# Reading an antibody interface with NinB, swap by swap

The target was the NinB protein: MSKKEKPNIVVRKTPRGLQPVSGFDAEMLLAAPIGTEFNLVSLTRRSRPQLRTYWKALNEVVKATGKWPTSEKLHDALKRACGYVEIRYNLDGSSYIATDSISFEAMNHEEFCTYMDQAMAKLAEAVGYDPLAFLEAA

The starting antibody Fv, numbered sequentially along each chain, was: VH: QVQLQESGPGLVKPSQTLSLTCSFSGFSLSAGLVGVGWIRQPSGKGLEWLAHINSDDDKYYNPSLKSRLTISKDTSKNQVSLKITSVTAADTAVYFCARLRSYGRIIFSWGQGTLVTVSS VL: DIQMTQSTSSLSASVGDRVTITCRASQSISSFLNWYQQKPGKAVKLLIYWVSNLRSGVPSRFSGSGSGTDYTLTISSLQQEDFATYFCQQGKTNNPTFGQGTKLEIK

In silico complex, binder last:
């Protein structure tokens, strides 16, 4: 799982201490093993809400279908399907496709929106159902 | 449940500015991948997309009307507003606000619509 | 601008008929196509999005297909409540456009 492409766990300093900012952040903290250590950094910018929704959709698809081993592997497949790839070479001269040099932090707003349009439509086609249906549940 | 309600003047004189407000509940425009749009339908005619605003504050306008349209949001009040300047009889229509998924520009919920008549 | 064309403005059919409504885009819309139903005096309703995804609560007799520039909405066995006007809409661009509508009338 590439840490560069997943949203950080966000906490806010309150009179009662550090508190998760959202339900997602609370869930991520609860999932961490007891004794886990974190680096705290002051935010220089806010997380994109679309990024949190994107990863939730991928996680739900992996859980529901079992078609990909992890949401990271699904994310990698989506980047390849949308053409967000780089050619790299092995020591023996053979080549392979890599996606790890292409991160959401490096995308400008237009690139990010374009990727999101393509990725969600391709994911829906690949699984045969709407991976964002949870947005429409009341 | 998702609800959208249009509010407008009913009757507007030519050359004036038409102001519409969409008040909504059951969703937040601060959530990712959500938008609110405005669509109109003149009597006995088809649907025309006017403008939409996404949760990331991107605003988009119908190019044929762009110089006359302004869309804005007030996330704290769950409201989206549309203004149309210099109206004519051609602007007489039922105006719908709509909740959309910003990817695919899919309208999942429509308001009931409000009739606006432009008449001297 | 992408123009959406529904070449048939009105169709007459009987209850139980299979009905097909077509929609053509002036250029490829990459399966960003949505279908809506409008009945007089009622709110407009999403039926199908991204070509073939049925909205929750929409009867299974409705289906959609197509790719590129050519898309269809099919009602496999028409019911009396299906009397309405049907619109296609492209969502590929940030200036979405609708077809002119196809009014389905019961014979």
């Amino acid at each position: 799982m590439s840490k560069k492409e997943k949203p950080n766990i966000v906490v806010r300093k309150t009179p009662r201490g550090l508190q998760p900012v959202s339900g997602f952040d609370a869930e991520m903290l609860l999932a961490a093993p007891i004794g886990t250590e974190f680096n705290l950094v002051s935010l220089t910018r806010r997380s994109r809400p679309q990024l949190r929704t994107y990863w939730k959709a991928l996680n739900e698809v992996v859980k529901a279908t079992g078609k990909w081993p992890t949401s990271e592997k699904l994310h990698d497949a989506l980047k390849r399907a949308c053409g967000y790839v780089e050619i790299r070479y092995n020591l023996d001269g053979s080549s392979y496709i890599a996606t790890d040099s292409i991160s959401f932090e490096a995308m400008n707003h237009e690139e990010f929106c374009t990727y999101m349009d393509q990725a969600m439509a391709k994911l829906a086609e690949a699984v045969g159902y709407d991976p964002l249906a949870f947005l429409e549940a009341a | 449940q998702v609800q959208l309600q249009e509010s407008g003047p009913g009757l507007v004189k030519p050359s004036q500015t038409l102001s519409l407000t969409c008040s909504f509940s059951g969703f937040s425009l601060s959530a990712g991948l959500v938008g609110v749009g405005w669509i109109r339908q003149p009597s006995g005619k088809g649907l025309e997309w006017l403008a939409h605003i996404n949760s990331d504050d991107d605003k988009y306008y119908n190019p044929s009307l762009k110089s006359r349209l302004t869309i804005s949001k007030d996330t704290s009040k769950n409201q989206v507003s549309l203004k149309i300047t210099s109206v004519t009889a051609a602007d007489t229509a039922v105006y719908f606000c709509a909740r959309l998924r910003s990817y695919g520009r899919i309208i999942f919920s429509w308001g009931q619509g409000t009739l606006v008549t432009v008449s001297s | 601008d992408i123009q959406m064309t529904q070449s048939t403005s009105s169709l007459s059919a009987s209850v139980g008929d299979r009905v097909t409504i077509t929609c053509r885009a002036s250029q490829s819309i990459s399966s960003f196509l949505n279908w809506y139903q409008q009945k007089p005096g009622k709110a407009v309703k999403l039926l199908i999005y991204w070509v073939s995804n049925l909205r929750s609560g929409v009867p299974s007799r409705f289906s959609g297909s197509g790719s590129g520039t050519d898309y269809t909405l099919t009602i496999s066995s028409l019911q009396q409540e299906d009397f309405a006007t049907y619109f296609c809409q492209q969502g590929k661009t940030n200036n979405p456009t609708f077809g002119q509508g196809t009014k389905l009338e019961i014979k």

Every structure and every effect on binding described here came from computation, and none was measured in an experiment.

## CDR-H3 and the acidic patch at target D130 and E136

Step 1 was heavy R101L, in CDR-H3. The arginine formed salt bridges with target D130 and E136 and rested against target L132. The variant was predicted to bind more weakly than the starting design, which remained the template, the running best on which each step was built. No reliable binding pose emerged, so the leucine's contacts were unknown. Losing a positive charge beside acidic side chains was a plausible cause.

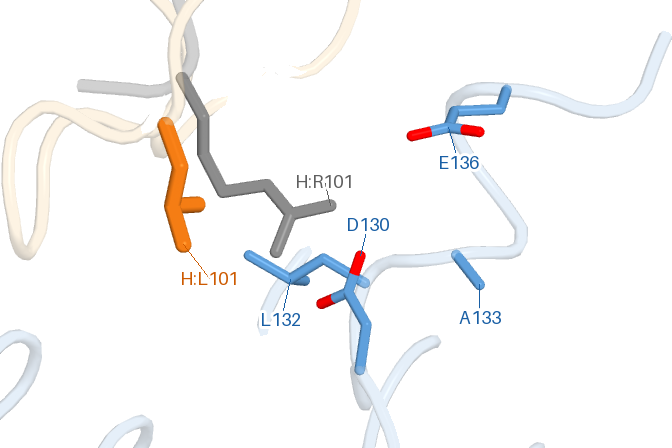
Heavy R101L, with the old side chain in gray, the new one in orange, and target D130, L132, A133 and E136 in blue. These views use one predicted model apiece and draw its polar contacts as dashes; a bond that most other predictions lack is treated as absent in the text.

Step 2, heavy R101K, put lysine in place of the same arginine between target D130 and E136. Predicted binding was weaker, and again the complex could not be modelled with confidence. Since lysine is also positive, charge alone seemed insufficient. Arginine's longer reach and flat guanidinium group, which donates hydrogen bonds in several directions, may have suited this site better.

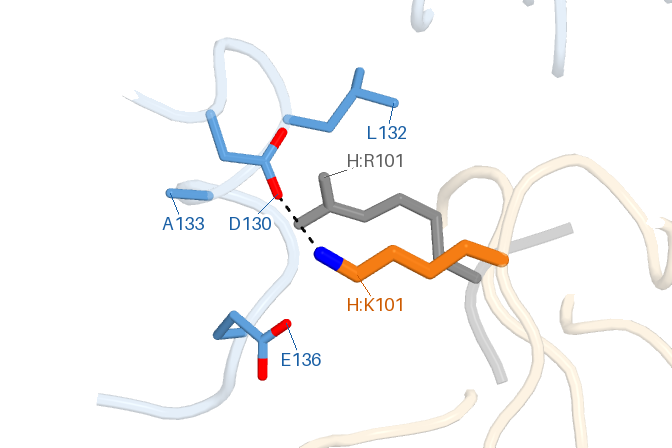
Heavy R101K beside target D130, L132, A133 and E136.

Step 3 was heavy R101K + heavy Y103F, changing both that arginine and a tyrosine that lay against target M116 and D117. The pair was expected to reduce affinity. There was no dependable pose to inspect, and because the lysine had been unfavorable by itself, the result said little about the phenylalanine.

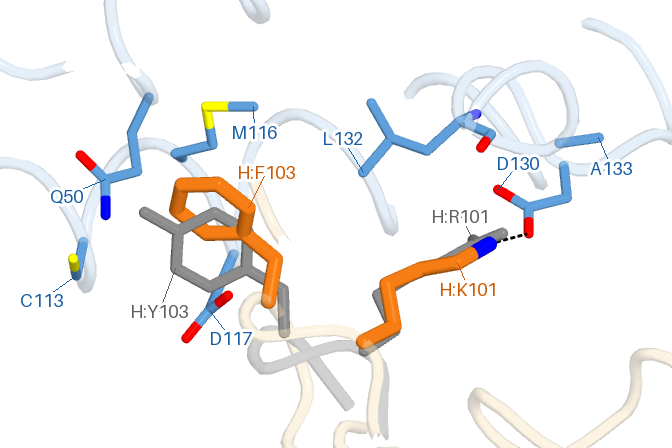
Heavy R101K + heavy Y103F among target Q50, C113, M116, D117, D130 and L132.

Step 4, heavy F108H, replaced a CDR-H3 phenylalanine that leaned on target E136. The swap was predicted to be damaging. The pose was too uncertain to assign new contacts, but histidine's smaller, more polar ring may have been a poor substitute for the phenylalanine's packing surface.

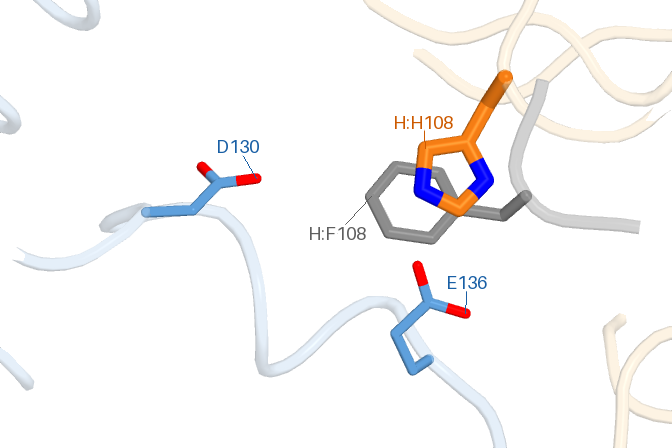
Heavy F108H near target D130 and E136.

## The heavy loops along the helices at target Q50 and D117

Step 5 made heavy Y103F alone, removing the hydroxyl from the tyrosine next to target M116 and D117. This variant was predicted to bind more tightly and became the template. The phenylalanine kept those neighbors and also reached target Q50 and C113. The hydroxyl had made no hydrogen bond to the target, so removing it probably cost little and may have let the ring settle more snugly.

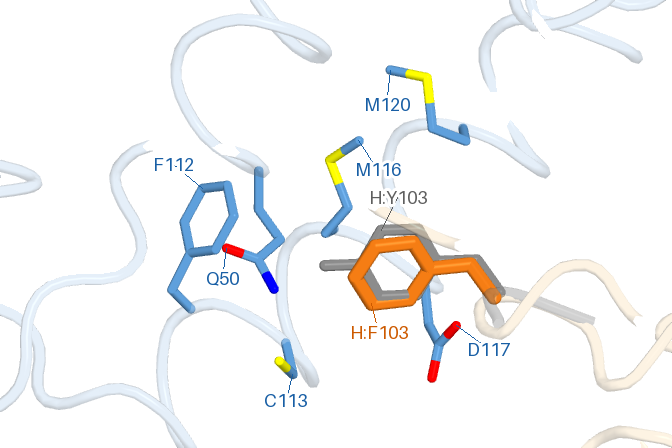
Heavy Y103F with target Q50, F112, C113, M116, D117 and M120.

Step 6 was heavy G32V, in CDR-H1, where the glycine only grazed target P49. The swap was expected to enhance affinity and was carried forward. Valine packed against target P49, Q50 and T53, probably covering helix surface that glycine, with no side chain, could not. The surroundings shifted too: heavy D58 gained a salt bridge with target R46, heavy L33 let go of target Q50 and T53, and heavy F103 lost touch with target Q50.

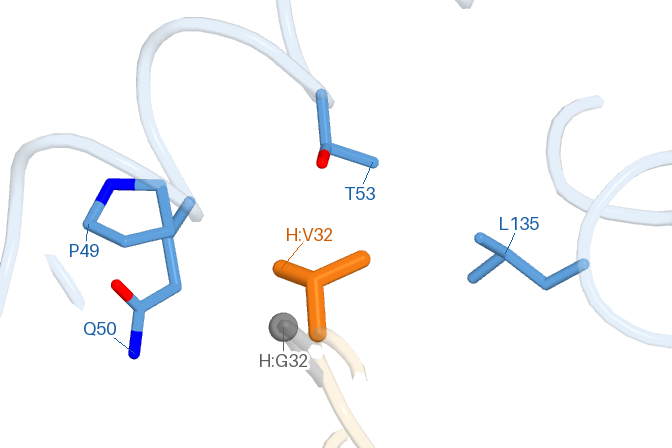
Heavy G32V with target P49, Q50, T53 and L135.

Step 7 combined heavy F103W + light S31T. The phenylalanine sat against target C113, M116 and D117, while the CDR-L1 serine just brushed target E125. Predicted binding was about the same, and the template was kept. Tryptophan hydrogen-bonded to target Q50 and spread across target Y54, M116, D117, M120 and L132. Threonine met target E125 and hydrogen-bonded to the backbone of target A121, while heavy L33 traded target L132 for Q50. The richer contacts did not explain the flat result, and opposing effects of the swaps could not be excluded.

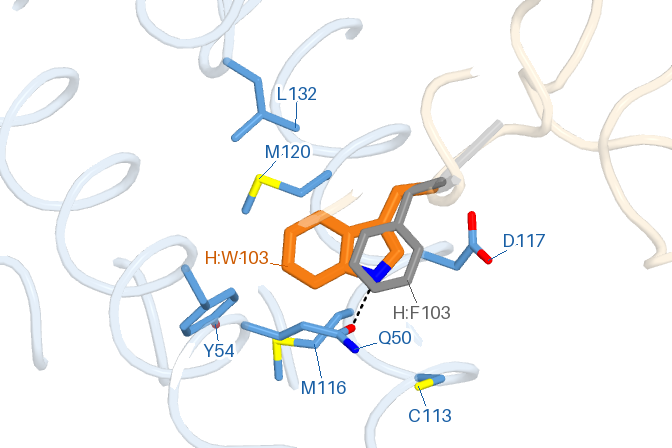
Heavy F103W among target Q50, Y54, C113, M116, D117, M120 and L132.

Step 8 was heavy L33Y + heavy D56I. The CDR-H1 leucine nestled against target L132 and L135, and the CDR-H2 aspartate touched and hydrogen-bonded to target H109. The variant was predicted to bind far more weakly. Tyrosine contacted target T53 and L135 but not L132, and isoleucine hardly reached target H109. A poorer hydrophobic fit and a lost hydrogen bond were both plausible causes, though their shares could not be separated.

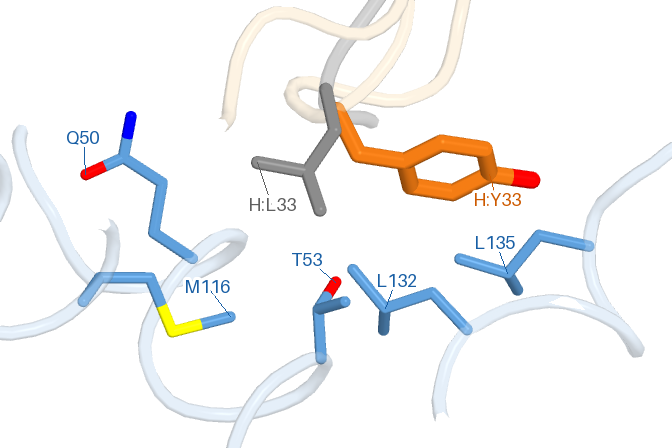
Heavy L33Y with target Q50, T53, M116, L132 and L135.

## Around target D117 and the loop from G128 to L132

Step 9 paired heavy F103R + light N53I. The phenylalanine still lay on target C113, M116 and D117, and the CDR-L2 asparagine hydrogen-bonded to the backbone of target D130. The combination was predicted to be advantageous, and both swaps entered the template. Arginine preserved the ring's packing partners, adding a salt bridge with target D117 and a hydrogen bond to the backbone of target C113. Isoleucine exchanged the asparagine's hydrogen bond for packing against target G128 and Y129, and heavy L33 regained target Q50. The benefit could have come from the charge pairing, the nonpolar contact with the loop, or both.

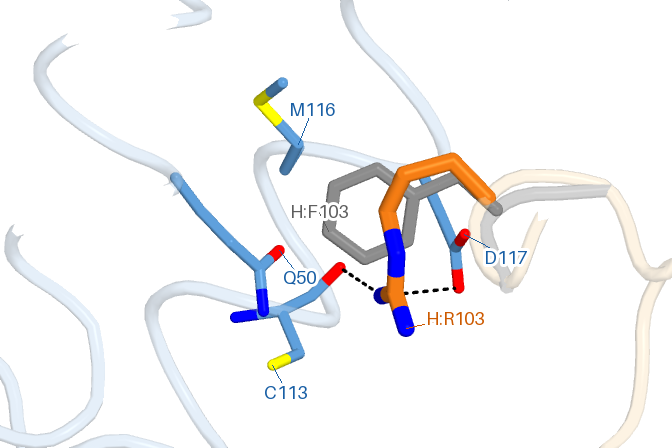
Heavy F103R beside target Q50, C113, M116 and D117.

Step 10, light Y49R, changed a framework tyrosine that rested on target D130 and hydrogen-bonded to it. Predicted binding was weaker. The arginine stayed against target D130 and formed a salt bridge with it, but elsewhere heavy D56 and D58 lost their hydrogen bonds to target Q50 and H109, respectively. Heavy D58 also came close to the like-charged target E110, although heavy R103 gained a salt bridge there. The new charge pairs apparently did not repay the disturbance across the interface.

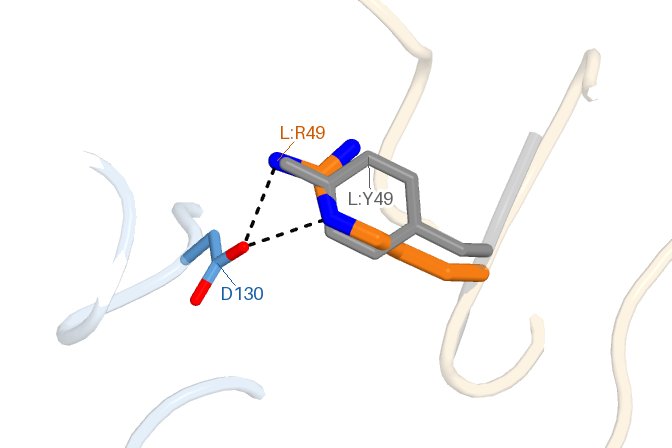
Light Y49R next to target D130.

Step 11, heavy L33G, removed the side chain that touched target Q50, L132 and L135. This was expected to reduce affinity. Glycine made no lasting contact with the target. The same hydrogen bonds from heavy D56 and D58 disappeared, as did the one from heavy R101 to the backbone of target L132. The leucine probably supplied hydrophobic packing and helped hold the neighboring loops in position.

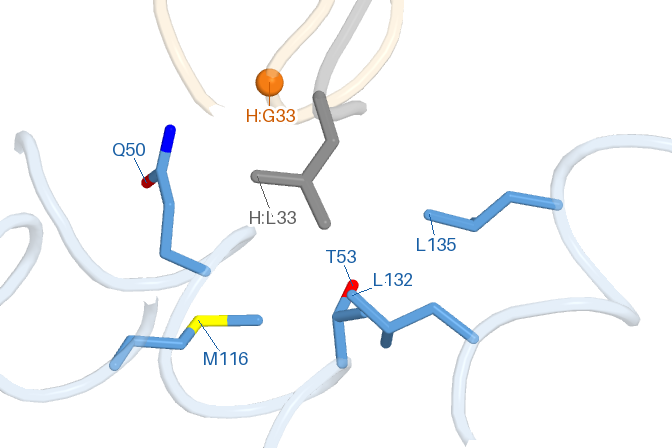
Heavy L33G with target Q50, T53, M116, L132 and L135.

## CDR-H3 between target D117 and E136

Step 12 was heavy F108G, which took away the ring lying against target E136. The variant was predicted to bind more weakly. Glycine had no stable partner on the target, and among other shifts heavy L33 slipped off target Q50 and L132. Taken with the histidine result, this suggested that a large nonpolar ring here supported the fit beyond its own contact.

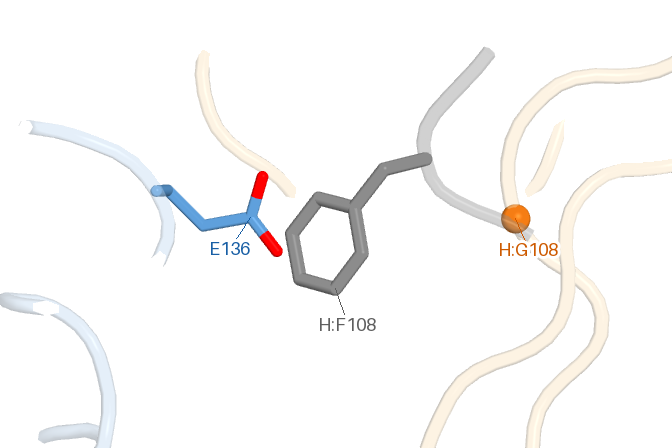
Heavy F108G beside target E136.

Step 13 combined heavy R105A + heavy F108V, replacing an arginine salt-bridged to target D117 and that same ring on target E136. The pair was predicted to be damaging. Alanine made no consistent target contact, valine only skimmed target E136, and heavy L33 again lost target Q50 and L132. Either the missing charge or the missing bulk could have been responsible, since heavy R105 was not changed alone.

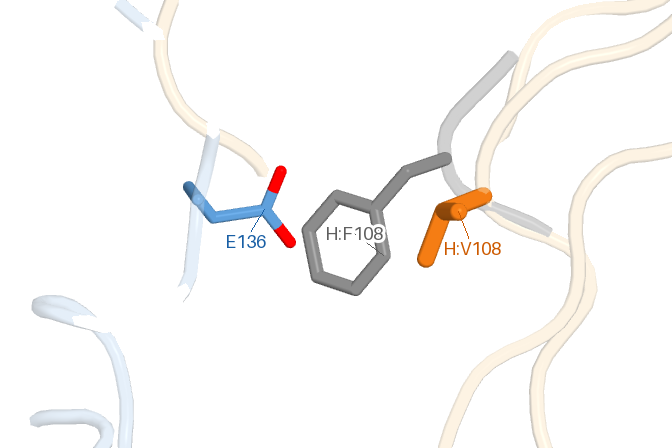
Heavy F108V beside target E136.

Step 14, heavy R103V, replaced the arginine that lay along target C113, M116 and D117, bonding to the C113 backbone and pairing with the D117 charge. The swap was predicted to be tolerated, with binding about unchanged, and the template kept its arginine. Valine packed against target M120 and L132 instead, while heavy L33 lost target L132. Hydrophobic contact apparently could stand in for the polar bonds, a reason not to credit step 9 to the salt bridge alone.

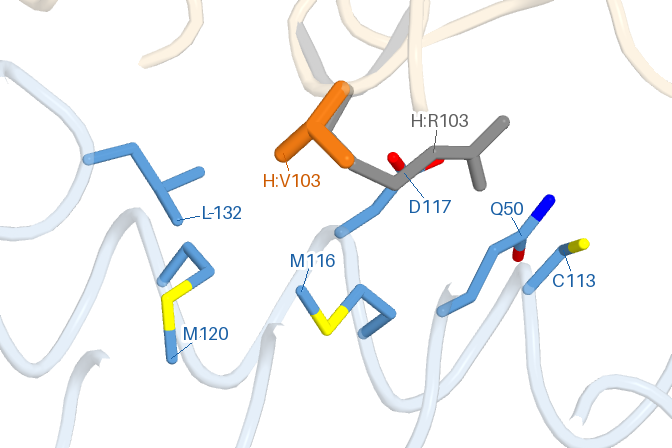
Heavy R103V among target Q50, C113, M116, D117, M120 and L132.

Step 15 was heavy R101W. In this template the arginine bridged target D130 and E136, lay against target L132 and hydrogen-bonded to its backbone. Predicted binding was weaker. Tryptophan packed against target L132, L135 and E136 but made none of those polar bonds, and heavy D56 and D58 lost hydrogen bonds to target Q50 and H109. Aromatic bulk seemed unable to replace arginine's match to the acidic patch.

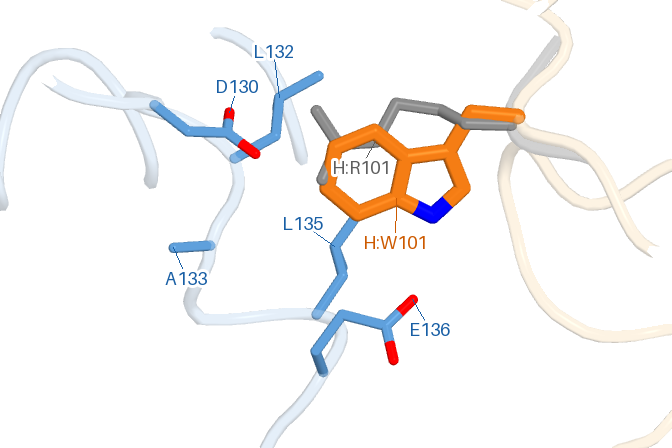
Heavy R101W with target D130, L132, A133, L135 and E136.

## The whole interface

The best design overall was the template from step 9, which differed from the start by heavy G32V + heavy Y103R + light N53I and was predicted to bind far more tightly, with a confidently modelled interface.

Its sequence was: VH: QVQLQESGPGLVKPSQTLSLTCSFSGFSLSAVLVGVGWIRQPSGKGLEWLAHINSDDDKYYNPSLKSRLTISKDTSKNQVSLKITSVTAADTAVYFCARLRSRGRIIFSWGQGTLVTVSS VL: DIQMTQSTSSLSASVGDRVTITCRASQSISSFLNWYQQKPGKAVKLLIYWVSILRSGVPSRFSGSGSGTDYTLTISSLQQEDFATYFCQQGKTNNPTFGQGTKLEIK

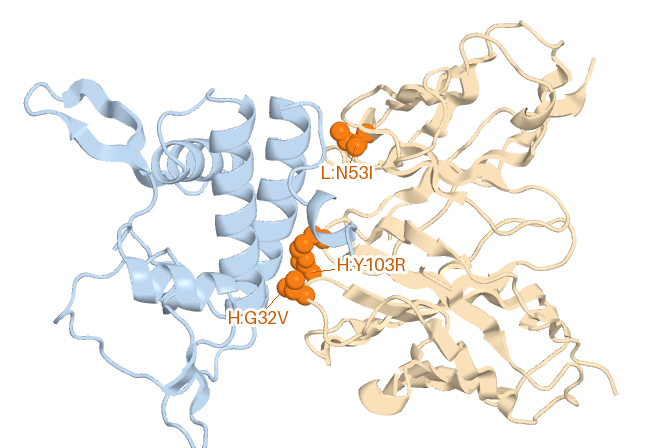
The final complex, with the target in pale blue, the binder in pale orange, and the side chains that differ from the start as orange spheres.

The predictions favored a binder that met target D130 and E136 with specific side chains. The clearest case was arginine at heavy 101, where leucine, lysine and tryptophan all fell short. Phenylalanine was preferred at heavy 108 and tyrosine at light 49. Heavy R99 and R105 added salt bridges to target E136 and D117, respectively, and heavy D56 and D58 made polar bonds around target R46, Q50 and H109, though none of these binder residues was varied alone.

Around those charges, the predictions favored medium-sized nonpolar side chains: valine at heavy 32 against target P49 and Q50, and leucine at heavy 33 against target L132 and L135. Isoleucine at light 53 covered target G128 and Y129, but its own contribution was not isolated. Heavy 103 was more permissive, with phenylalanine ahead of tyrosine and valine about level with arginine.

The swaps to avoid, by these predictions, were replacing heavy R101, shrinking heavy L33 or F108, putting arginine at light 49, and especially combining heavy L33Y + heavy D56I. An added salt bridge or a broader contact surface did not by itself ensure stronger predicted binding.